# Design review: an antibody Fv against a RusA family endodeoxyribonuclease

The target was the RusA family crossover junction endodeoxyribonuclease from the Bacillus cereus group.

Target sequence: MVRHFVVPGRAQAKQRPRLYRGVAYTPQATKDYEAKMRNEYVEAYENEDPLQGDLTVTVRVYFNKKNHGDLDNYVKTLDGLNKVAWVDDKQIKEIHAFLVIDKTVEERMEITISPLQ

Starting Fv sequence: VH: DVQLQESGPSLVKPSQTLSLTCSVTGDSLFSPFYSWIRKFPGNRLEYMGYVIINGYPAYNPSLKSRISITRDTSKNQYYLDLNSVTTEDTATYYCANDIPYYWGQGTLVTVSA VL: DIVLTQSPATLSVTPGNSVSLSCRASQSVSPNLHWYQQKSHESPRLLIKYGSILDSGIPSRFRGRGRGTRFRLSINSVETEDFGMYFCQQFRPDLATFGGGTKLEIK

The predicted pose of the binder on its target:
């Protein structure tokens, strides 16, 4: 079963945990974007169980300016789908990821989840 | 940009198998799946099914007993086989990528004795 | 299966006027609702993705709105090149269905 959805708006790269008074924390922008992704997935696939078995994920991240971050940090935001779209991140065996930079596009992230077979 | 081109016979006799080929060029953004869609006389569109890049297909339940969608990665081609056709299968057949983003030009297939 | 009902079936309009086309789903399809245009003798062309995102190169006079079960396509100041068929389409859970279409024709 293939699942496909979009996260509208400019993608937020997953930031490294920060230290504040010796305590590690995740920056709010990272938490907010992962929550946004989770909410968009749930709206598209409400009442669907997490996918079982090995999976392939295709990610296209659209920007209308060259001021984007590194692609791998956008891919890491898929952690927000753990235990929601799939049972465990280890199910992801293959990722195809692309930055698309074109001043005419609406900024977004498009995600397709499919069985690996 | 993806370009898709359907090819195959324009006339098929009832009870035969309709076989079409989709040739794909320019898929620089990796399409996770390719679809076959048909348009009947009277402007009704029907999604027939897809195949993902690893070869796993999914089919419209109304066609499941008659349809096969396959691929040949070395040729970058995708195939539709529809068995036991009737005049009700007369339609313009399209291949398309993803949800779809791009459509082929379409090929009219007439099923007639 | 998810049924998409488009209305009206035919819409006659004088160029320069604005129109709104409706697509209703039998159950929620957000955000996976897309709009296509098909002119005579052409293949379908993607206009709007995910309810409201214009595809690259589509004129800004086209606008999509809606979530859940109710979606609309608006065309401000219709141009002669806009006449043709308009289809909505959903992709959920993993197979698409199409609406019956709205024919936009000159009044």

All structures and binding outcomes described here were computed predictions, and none was measured in an experiment.

## CDR-L1 and CDR-H1 at the helix and strands

The first candidate made the edit L:Pro31→Arg in CDR-L1 (H: and L: mark the binder's heavy and light chains, target residues have no prefix, and each chain is numbered sequentially). The proline had rested against Val6 on a target strand and Ala44 on a helix. Given this edit, the binder was predicted to bind the target far better.

The arginine kept the Val6 contact, reached Pro8 and formed a salt bridge with Glu40 on the helix. Its long aliphatic stem probably suited the nonpolar patch while delivering a positive charge to the acid beside it. Elsewhere, contacts formed with Val2, Ala44 and Ser114, while H:Leu29 drew back from Arg60 and Val100. This candidate became the template for further edits.

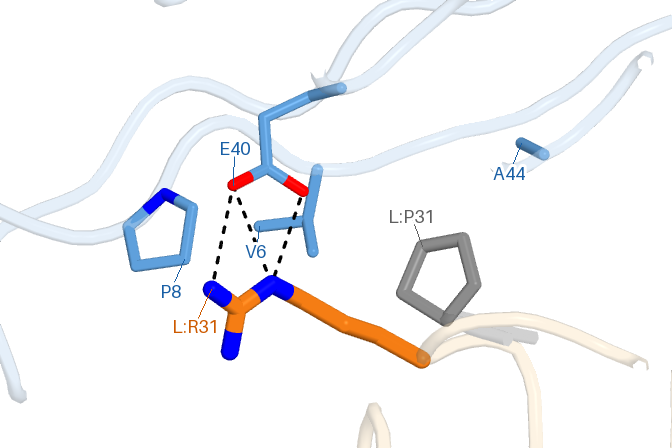
L:Pro31→Arg is shown with the old side chain in gray, the new one in orange, and target residues Val6, Pro8, Glu40 and Ala44 in blue. Dashes in these pictures mark polar contacts in a single prediction; some don't hold up in repeat predictions, and the text doesn't count them.

H:Leu29→Phe changed a CDR-H1 residue that now only grazed Arg60. With it introduced, modelled binding stayed about the same. The ring settled against Arg60, but neighboring residues lost contact with Thr58 and Thr112, so gains and losses may have cancelled. The template kept leucine.

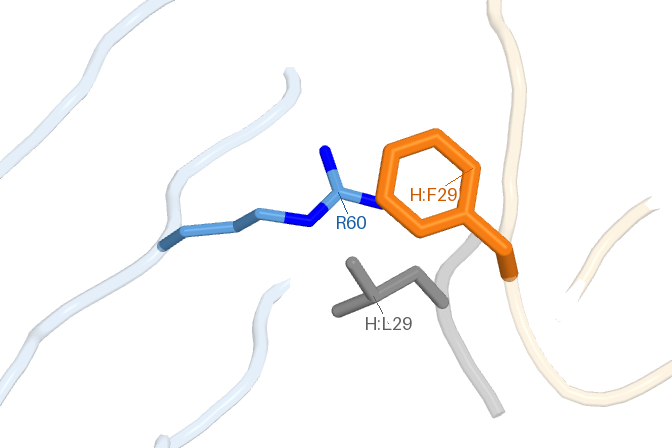
H:Leu29→Phe is shown beside target residue Arg60.

L:Ser30→Pro replaced a CDR-L1 serine lying against Glu43 and Ala44. It left the binder about as potent as the template in the prediction. Proline touched the same helix residues, which suggested that either compact side chain could serve there. The edit was not kept.

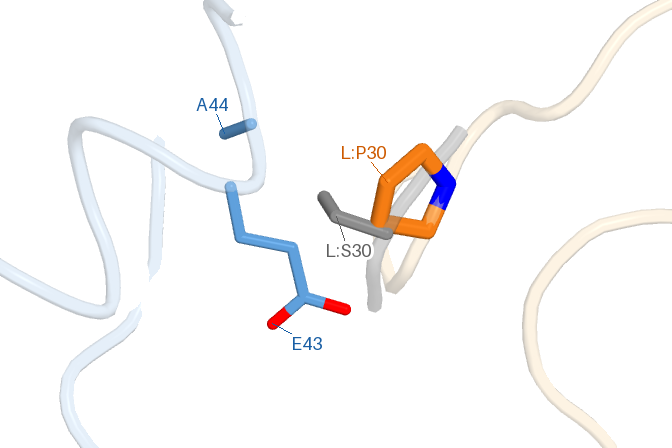
L:Ser30→Pro is shown with target residues Glu43 and Ala44.

The next candidate combined H:Pro32→Ser, H:Tyr56→Trp and L:Arg31→Gln. The CDR-H1 proline had touched Thr58 and Thr112, the CDR-H2 tyrosine had met Pro115, and the arginine had lain across Val6 and Pro8 to pair with Glu40. Once these edits were introduced, the Fv became a far weaker binder by prediction.

The complex could not be modelled with confidence, so no new contacts could be read. Losing the Glu40 salt bridge was a plausible cause, but the heavy-chain edits could also have contributed. All were dropped.

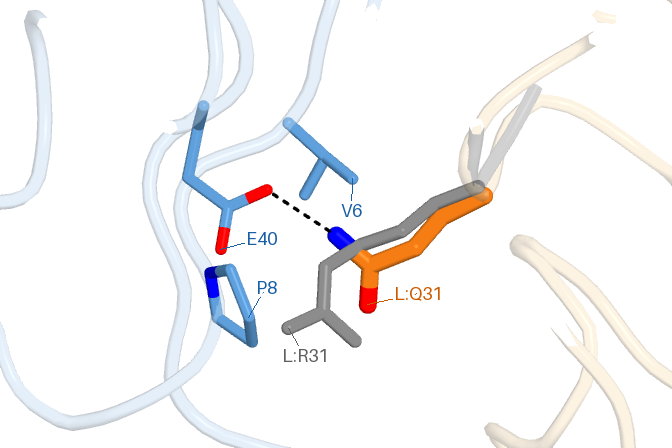
L:Arg31→Gln is shown with target residues Val6, Pro8 and Glu40.

## CDR-H3, CDR-L3 and the charged strand residues

H:Tyr101→Phe removed the hydroxyl from a CDR-H3 tyrosine that had hydrogen-bonded to Glu110. According to the prediction, this made the binder better at holding the target.

The phenylalanine had no lasting target contact, and the contacts of H:Asn54 with Leu116 and of L:Phe91 with Val2 disappeared too, so the contacts did not explain the gain. Possibly the hydrogen bond had not repaid the cost of taking the hydroxyl out of water. The edit joined L:Arg31 in the template.

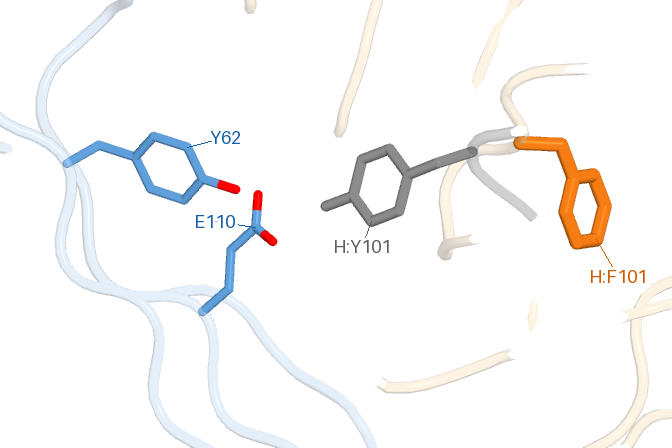
H:Tyr101→Phe is shown with target residues Tyr62 and Glu110.

L:Leu95→Pro altered a CDR-L3 residue that had made no consistent contact with the target. This variant's computed affinity was maintained. Proline did not engage the target either, and nearby L:Asp94 lost its packing against Met1 at no evident cost. The template stayed as it was.

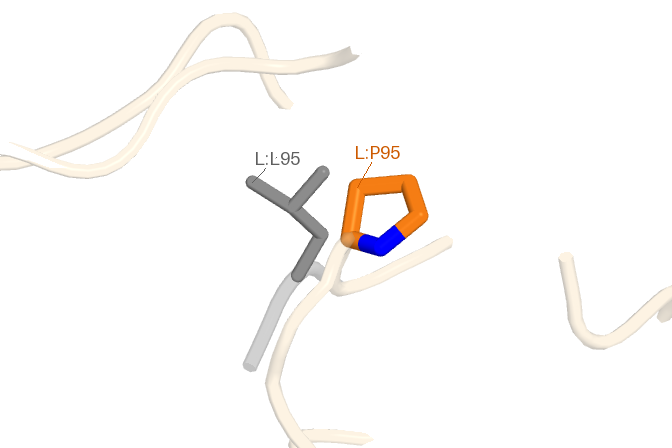
L:Leu95→Pro is shown with no target residue close enough to be drawn.

H:Pro100→Asp put an acid in CDR-H3, where the proline had lacked a regular partner on the target. Given this edit, the binder was expected to bind worse.

The aspartate formed a salt bridge with Arg60, but H:Asp98 lost its own, so the arginine had merely changed partners. Crowding acids together and giving up proline's restraint on the loop may have made that exchange costly. Proline was retained.

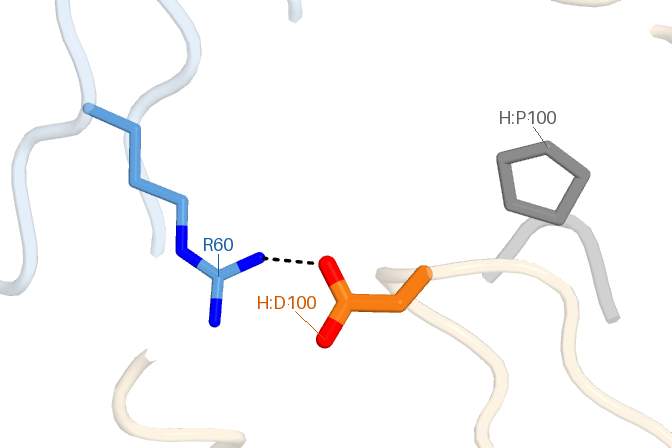
H:Pro100→Asp is shown with target residue Arg60, with the old binder laid onto the new pose.

## CDR-L2 and the surface around His4, Val6 and Pro8

H:Phe33→Ile, H:Ile99→Gln and L:Ile53→Phe were tried together. In CDR-H1, H:Phe33 had contacted Val2 and Thr112. In CDR-H3, H:Ile99 had only brushed His4, Arg60 and Glu110, and in CDR-L2, L:Ile53 had leaned on Glu106. With these edits introduced, predicted binding improved.

L:Phe53 spread across Val6, Pro8, Glu106 and Arg108, and H:Gln99 lay against His4 and hydrogen-bonded to it, while H:Ile33 scarcely reached Val2. H:Asn54 regained Leu116 and L:Lys49 bonded to Tyr62, although the H:Asp98 salt bridge to Arg60 and the L:Tyr50 hydrogen bond to His4 were lost. Broader aromatic packing and a polar partner for the histidine were both plausible benefits, but this candidate could not separate them. All three edits entered the template.

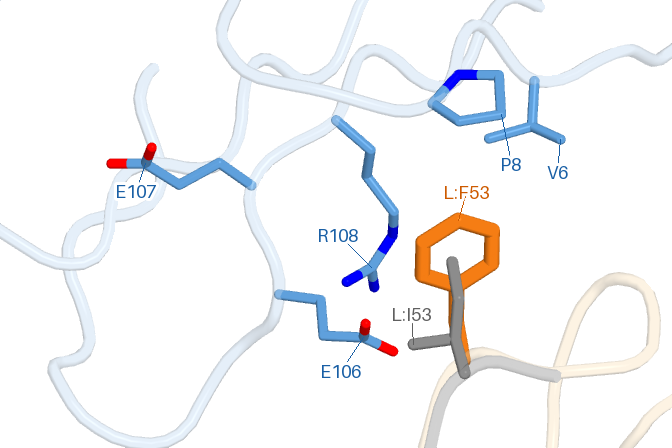
L:Ile53→Phe is shown with target residues Val6, Pro8, Glu106, Glu107 and Arg108.

Another candidate combined L:Tyr50→Phe, L:Phe53→Trp and L:Ser56→Asn, all in CDR-L2. The tyrosine had sat against Phe5, Val6 and Glu110, the phenylalanine had covered Val6, Pro8, Glu106 and Arg108, and the serine had hydrogen-bonded to Asp102. Together the edits rendered the binder far less potent than the template in the prediction.

Both new rings kept their predecessors' partners, whereas L:Asn56 lost the hydrogen bond and only skimmed Asp102 and Val105. H:Phe30 also left Thr58. The lost bond, the missing tyrosine hydroxyl and the bulk of tryptophan were all possible causes. None of the edits was kept.

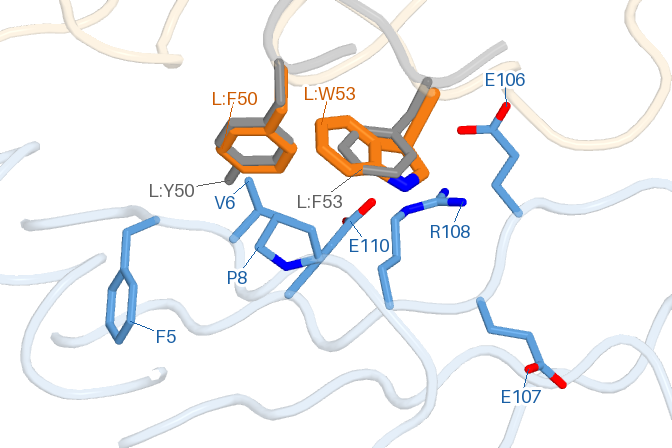
L:Phe53→Trp and L:Tyr50→Phe are shown with target residues Phe5, Val6, Pro8, Glu106, Glu107, Arg108 and Glu110.

L:Tyr50→His changed only the tyrosine lying on Phe5, Val6 and Glu110. Once it was introduced, the Fv became a weaker binder in the model. Histidine still met Val6 and Glu110 but no longer reached Phe5, and its smaller, more polar ring probably covered the strand surface less well. The template kept tyrosine.

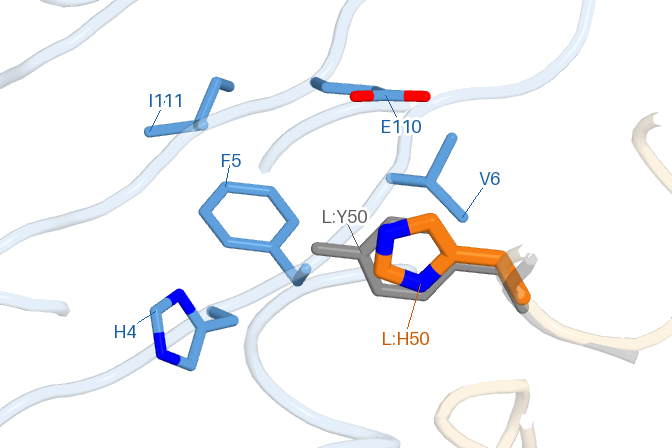
L:Tyr50→His is shown with target residues His4, Phe5, Val6, Glu110 and Ile111.

L:Tyr50→Ile replaced the same ring over Phe5, Val6 and Glu110 with a branched aliphatic side chain. According to the prediction, this made the binder far worse at holding the target.

Isoleucine touched His4, Val6 and Glu110 but also missed Phe5, and L:Phe91 shifted from His4 to Val2. Taken with the milder loss for histidine, this suggested that the site favored a large, flat ring and that hydrophobicity alone was not enough. The edit was discarded.

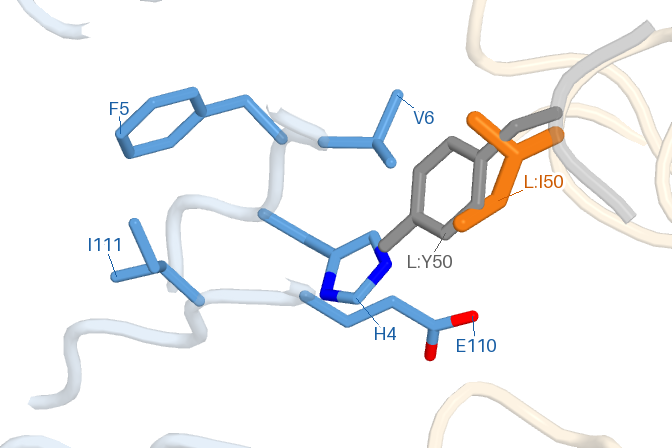
L:Tyr50→Ile is shown with target residues His4, Phe5, Val6, Glu110 and Ile111.

L:Phe53→Trp was then tried alone, enlarging the ring that covered Val6, Pro8, Glu106 and Arg108. This variant's predicted affinity decreased sharply.

Tryptophan touched the same residues, but contacts changed across the interface. H:Ile52 lost Pro115 and H:Asn54 lost Leu116, while new contacts appeared at His4, Thr58 and His96. The larger ring may have nudged the whole Fv into a poorer fit. This edit alone could have accounted for the earlier CDR-L2 combination's loss, though that did not show its companion edits to be harmless. Phenylalanine stayed.

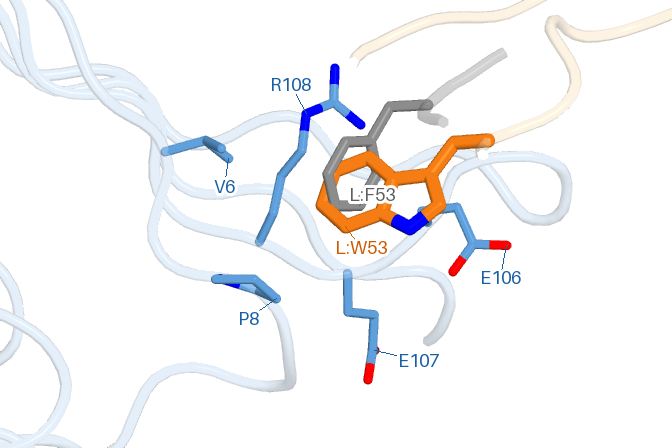
L:Phe53→Trp is shown with target residues Val6, Pro8, Glu106, Glu107 and Arg108.

## The target's termini and the Glu106 loop

H:Ile52→Leu altered a CDR-H2 residue resting on Pro115, near the target's C-terminus. Given this edit, the binder was predicted to bind much as before. Leucine kept Pro115 and added Val2, so the site appeared to accept either branching pattern. The template was unchanged.

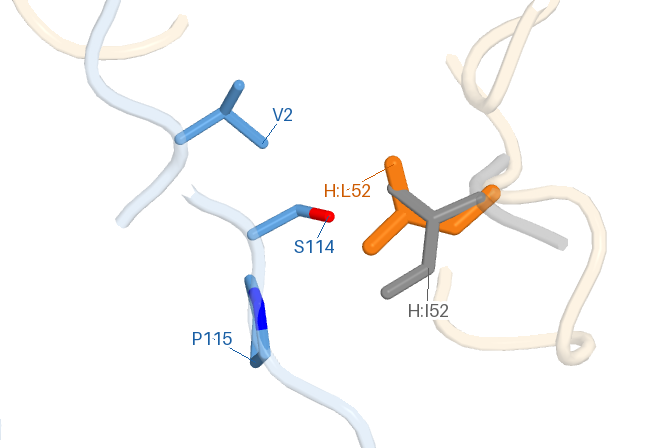
H:Ile52→Leu is shown with target residues Val2, Ser114 and Pro115.

H:Pro32→Trp, H:Tyr56→Arg and L:Phe53→Ile came as one candidate. The proline had made only glancing contact with Thr58, Thr112 and Ser114, as had the tyrosine with Gln117, while the phenylalanine had spanned Val6, Pro8, Glu106 and Arg108. With these edits introduced, computed binding weakened.

H:Trp32 pressed against Thr58 and H:Arg56 hydrogen-bonded to the Gln117 backbone, but L:Ile53 held only Arg108. H:Phe30 lost Thr58 and its backbone hydrogen bond to Arg60, and L:Lys49 lost Tyr62. Reduced coverage of Val6 and Pro8 was one likely cost and disturbance of CDR-H1 another, but their shares could not be told apart. The candidate was set aside.

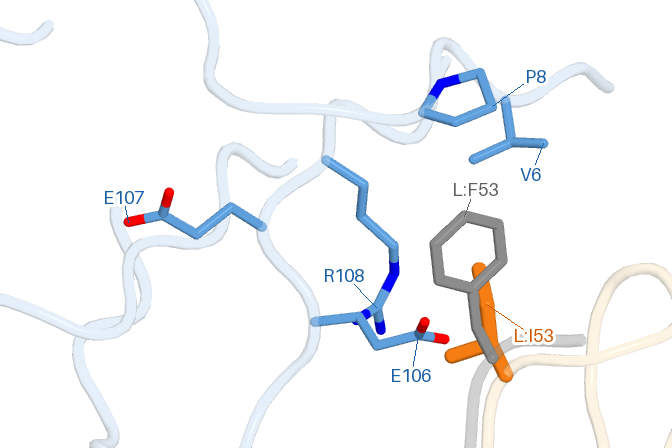
L:Phe53→Ile is shown with target residues Val6, Pro8, Glu106, Glu107 and Arg108.

L:Ser52→Tyr enlarged a CDR-L2 residue that had just reached Glu106. In the prediction, it left the binder about as potent as the template. The ring made fuller contact with Glu106, but lying against a charged loop residue probably offered little. Serine was retained.

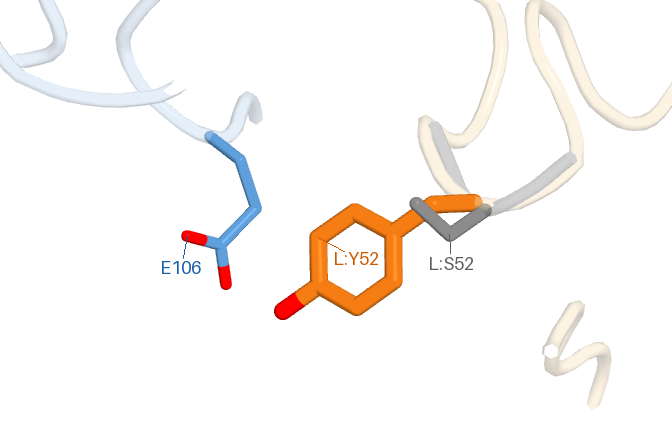
L:Ser52→Tyr is shown beside target residue Glu106.

L:Pro93→Ile changed a CDR-L3 proline that had no stable target contact in the template. Once it was introduced, the Fv was modelled as neither a tighter nor a weaker binder. Isoleucine reached Glu48 and L:Arg92 gained a backbone hydrogen bond to Tyr45, while L:Asp94 let go of Met1 and Val2. The loop seemed to have made an even trade, and the edit was not carried forward.

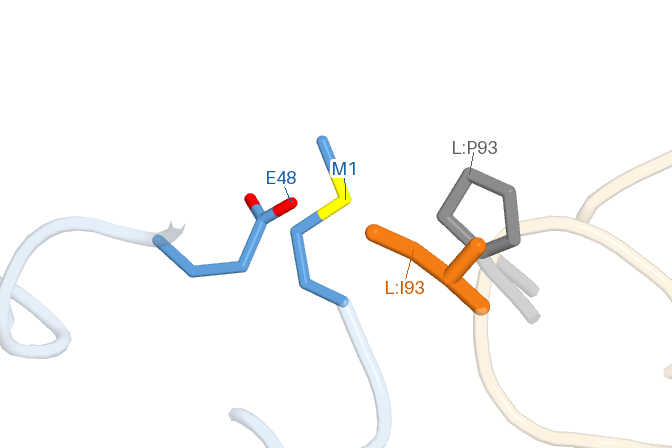
L:Pro93→Ile is shown with target residues Met1 and Glu48.

## The whole interface

The best design overall carried L:Pro31→Arg, H:Tyr101→Phe, H:Phe33→Ile, H:Ile99→Gln and L:Ile53→Phe. It was predicted to bind far better than the starting Fv, and its interface was modelled with confidence.

Final Fv sequence: VH: DVQLQESGPSLVKPSQTLSLTCSVTGDSLFSPIYSWIRKFPGNRLEYMGYVIINGYPAYNPSLKSRISITRDTSKNQYYLDLNSVTTEDTATYYCANDQPFYWGQGTLVTVSA VL: DIVLTQSPATLSVTPGNSVSLSCRASQSVSRNLHWYQQKSHESPRLLIKYGSFLDSGIPSRFRGRGRGTRFRLSINSVETEDFGMYFCQQFRPDLATFGGGTKLEIK

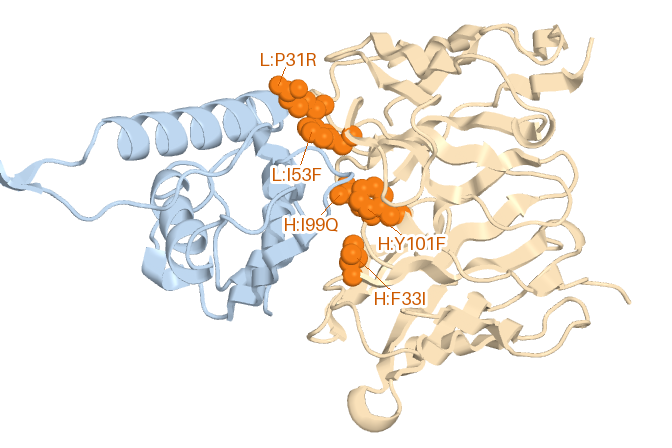
The whole final complex is shown with the target in pale blue, the binder in pale orange and the side chains that differ from the start as orange spheres.

The predictions most clearly favored light-chain coverage of Val6, Pro8 and their neighbors. That meant a long, positive side chain at L:31 to reach Glu40, a tyrosine at L:50 over Phe5, Val6 and Glu110, and a phenylalanine-sized ring at L:53. In the heavy chain they favored phenylalanine over tyrosine at H:101. Glutamine at H:99 gave His4 a polar partner, although it improved the prediction only as part of a set with H:Ile33 and L:Phe53.

Other modelled contacts were never probed by an edit, including H:Phe30 on Thr58, His96 and Phe98, L:Lys49 with Glu110 and Tyr62, and L:Arg67 with Glu40 and Glu43.

The predictions were indifferent to the edits tried at H:29, H:52, L:30, L:52, L:93 and L:95, even where contacts were added. They disfavored tryptophan at L:53, histidine and especially isoleucine at L:50, an aspartate at H:100 competing for Arg60, and the combinations that removed L:Arg31 or L:Phe53.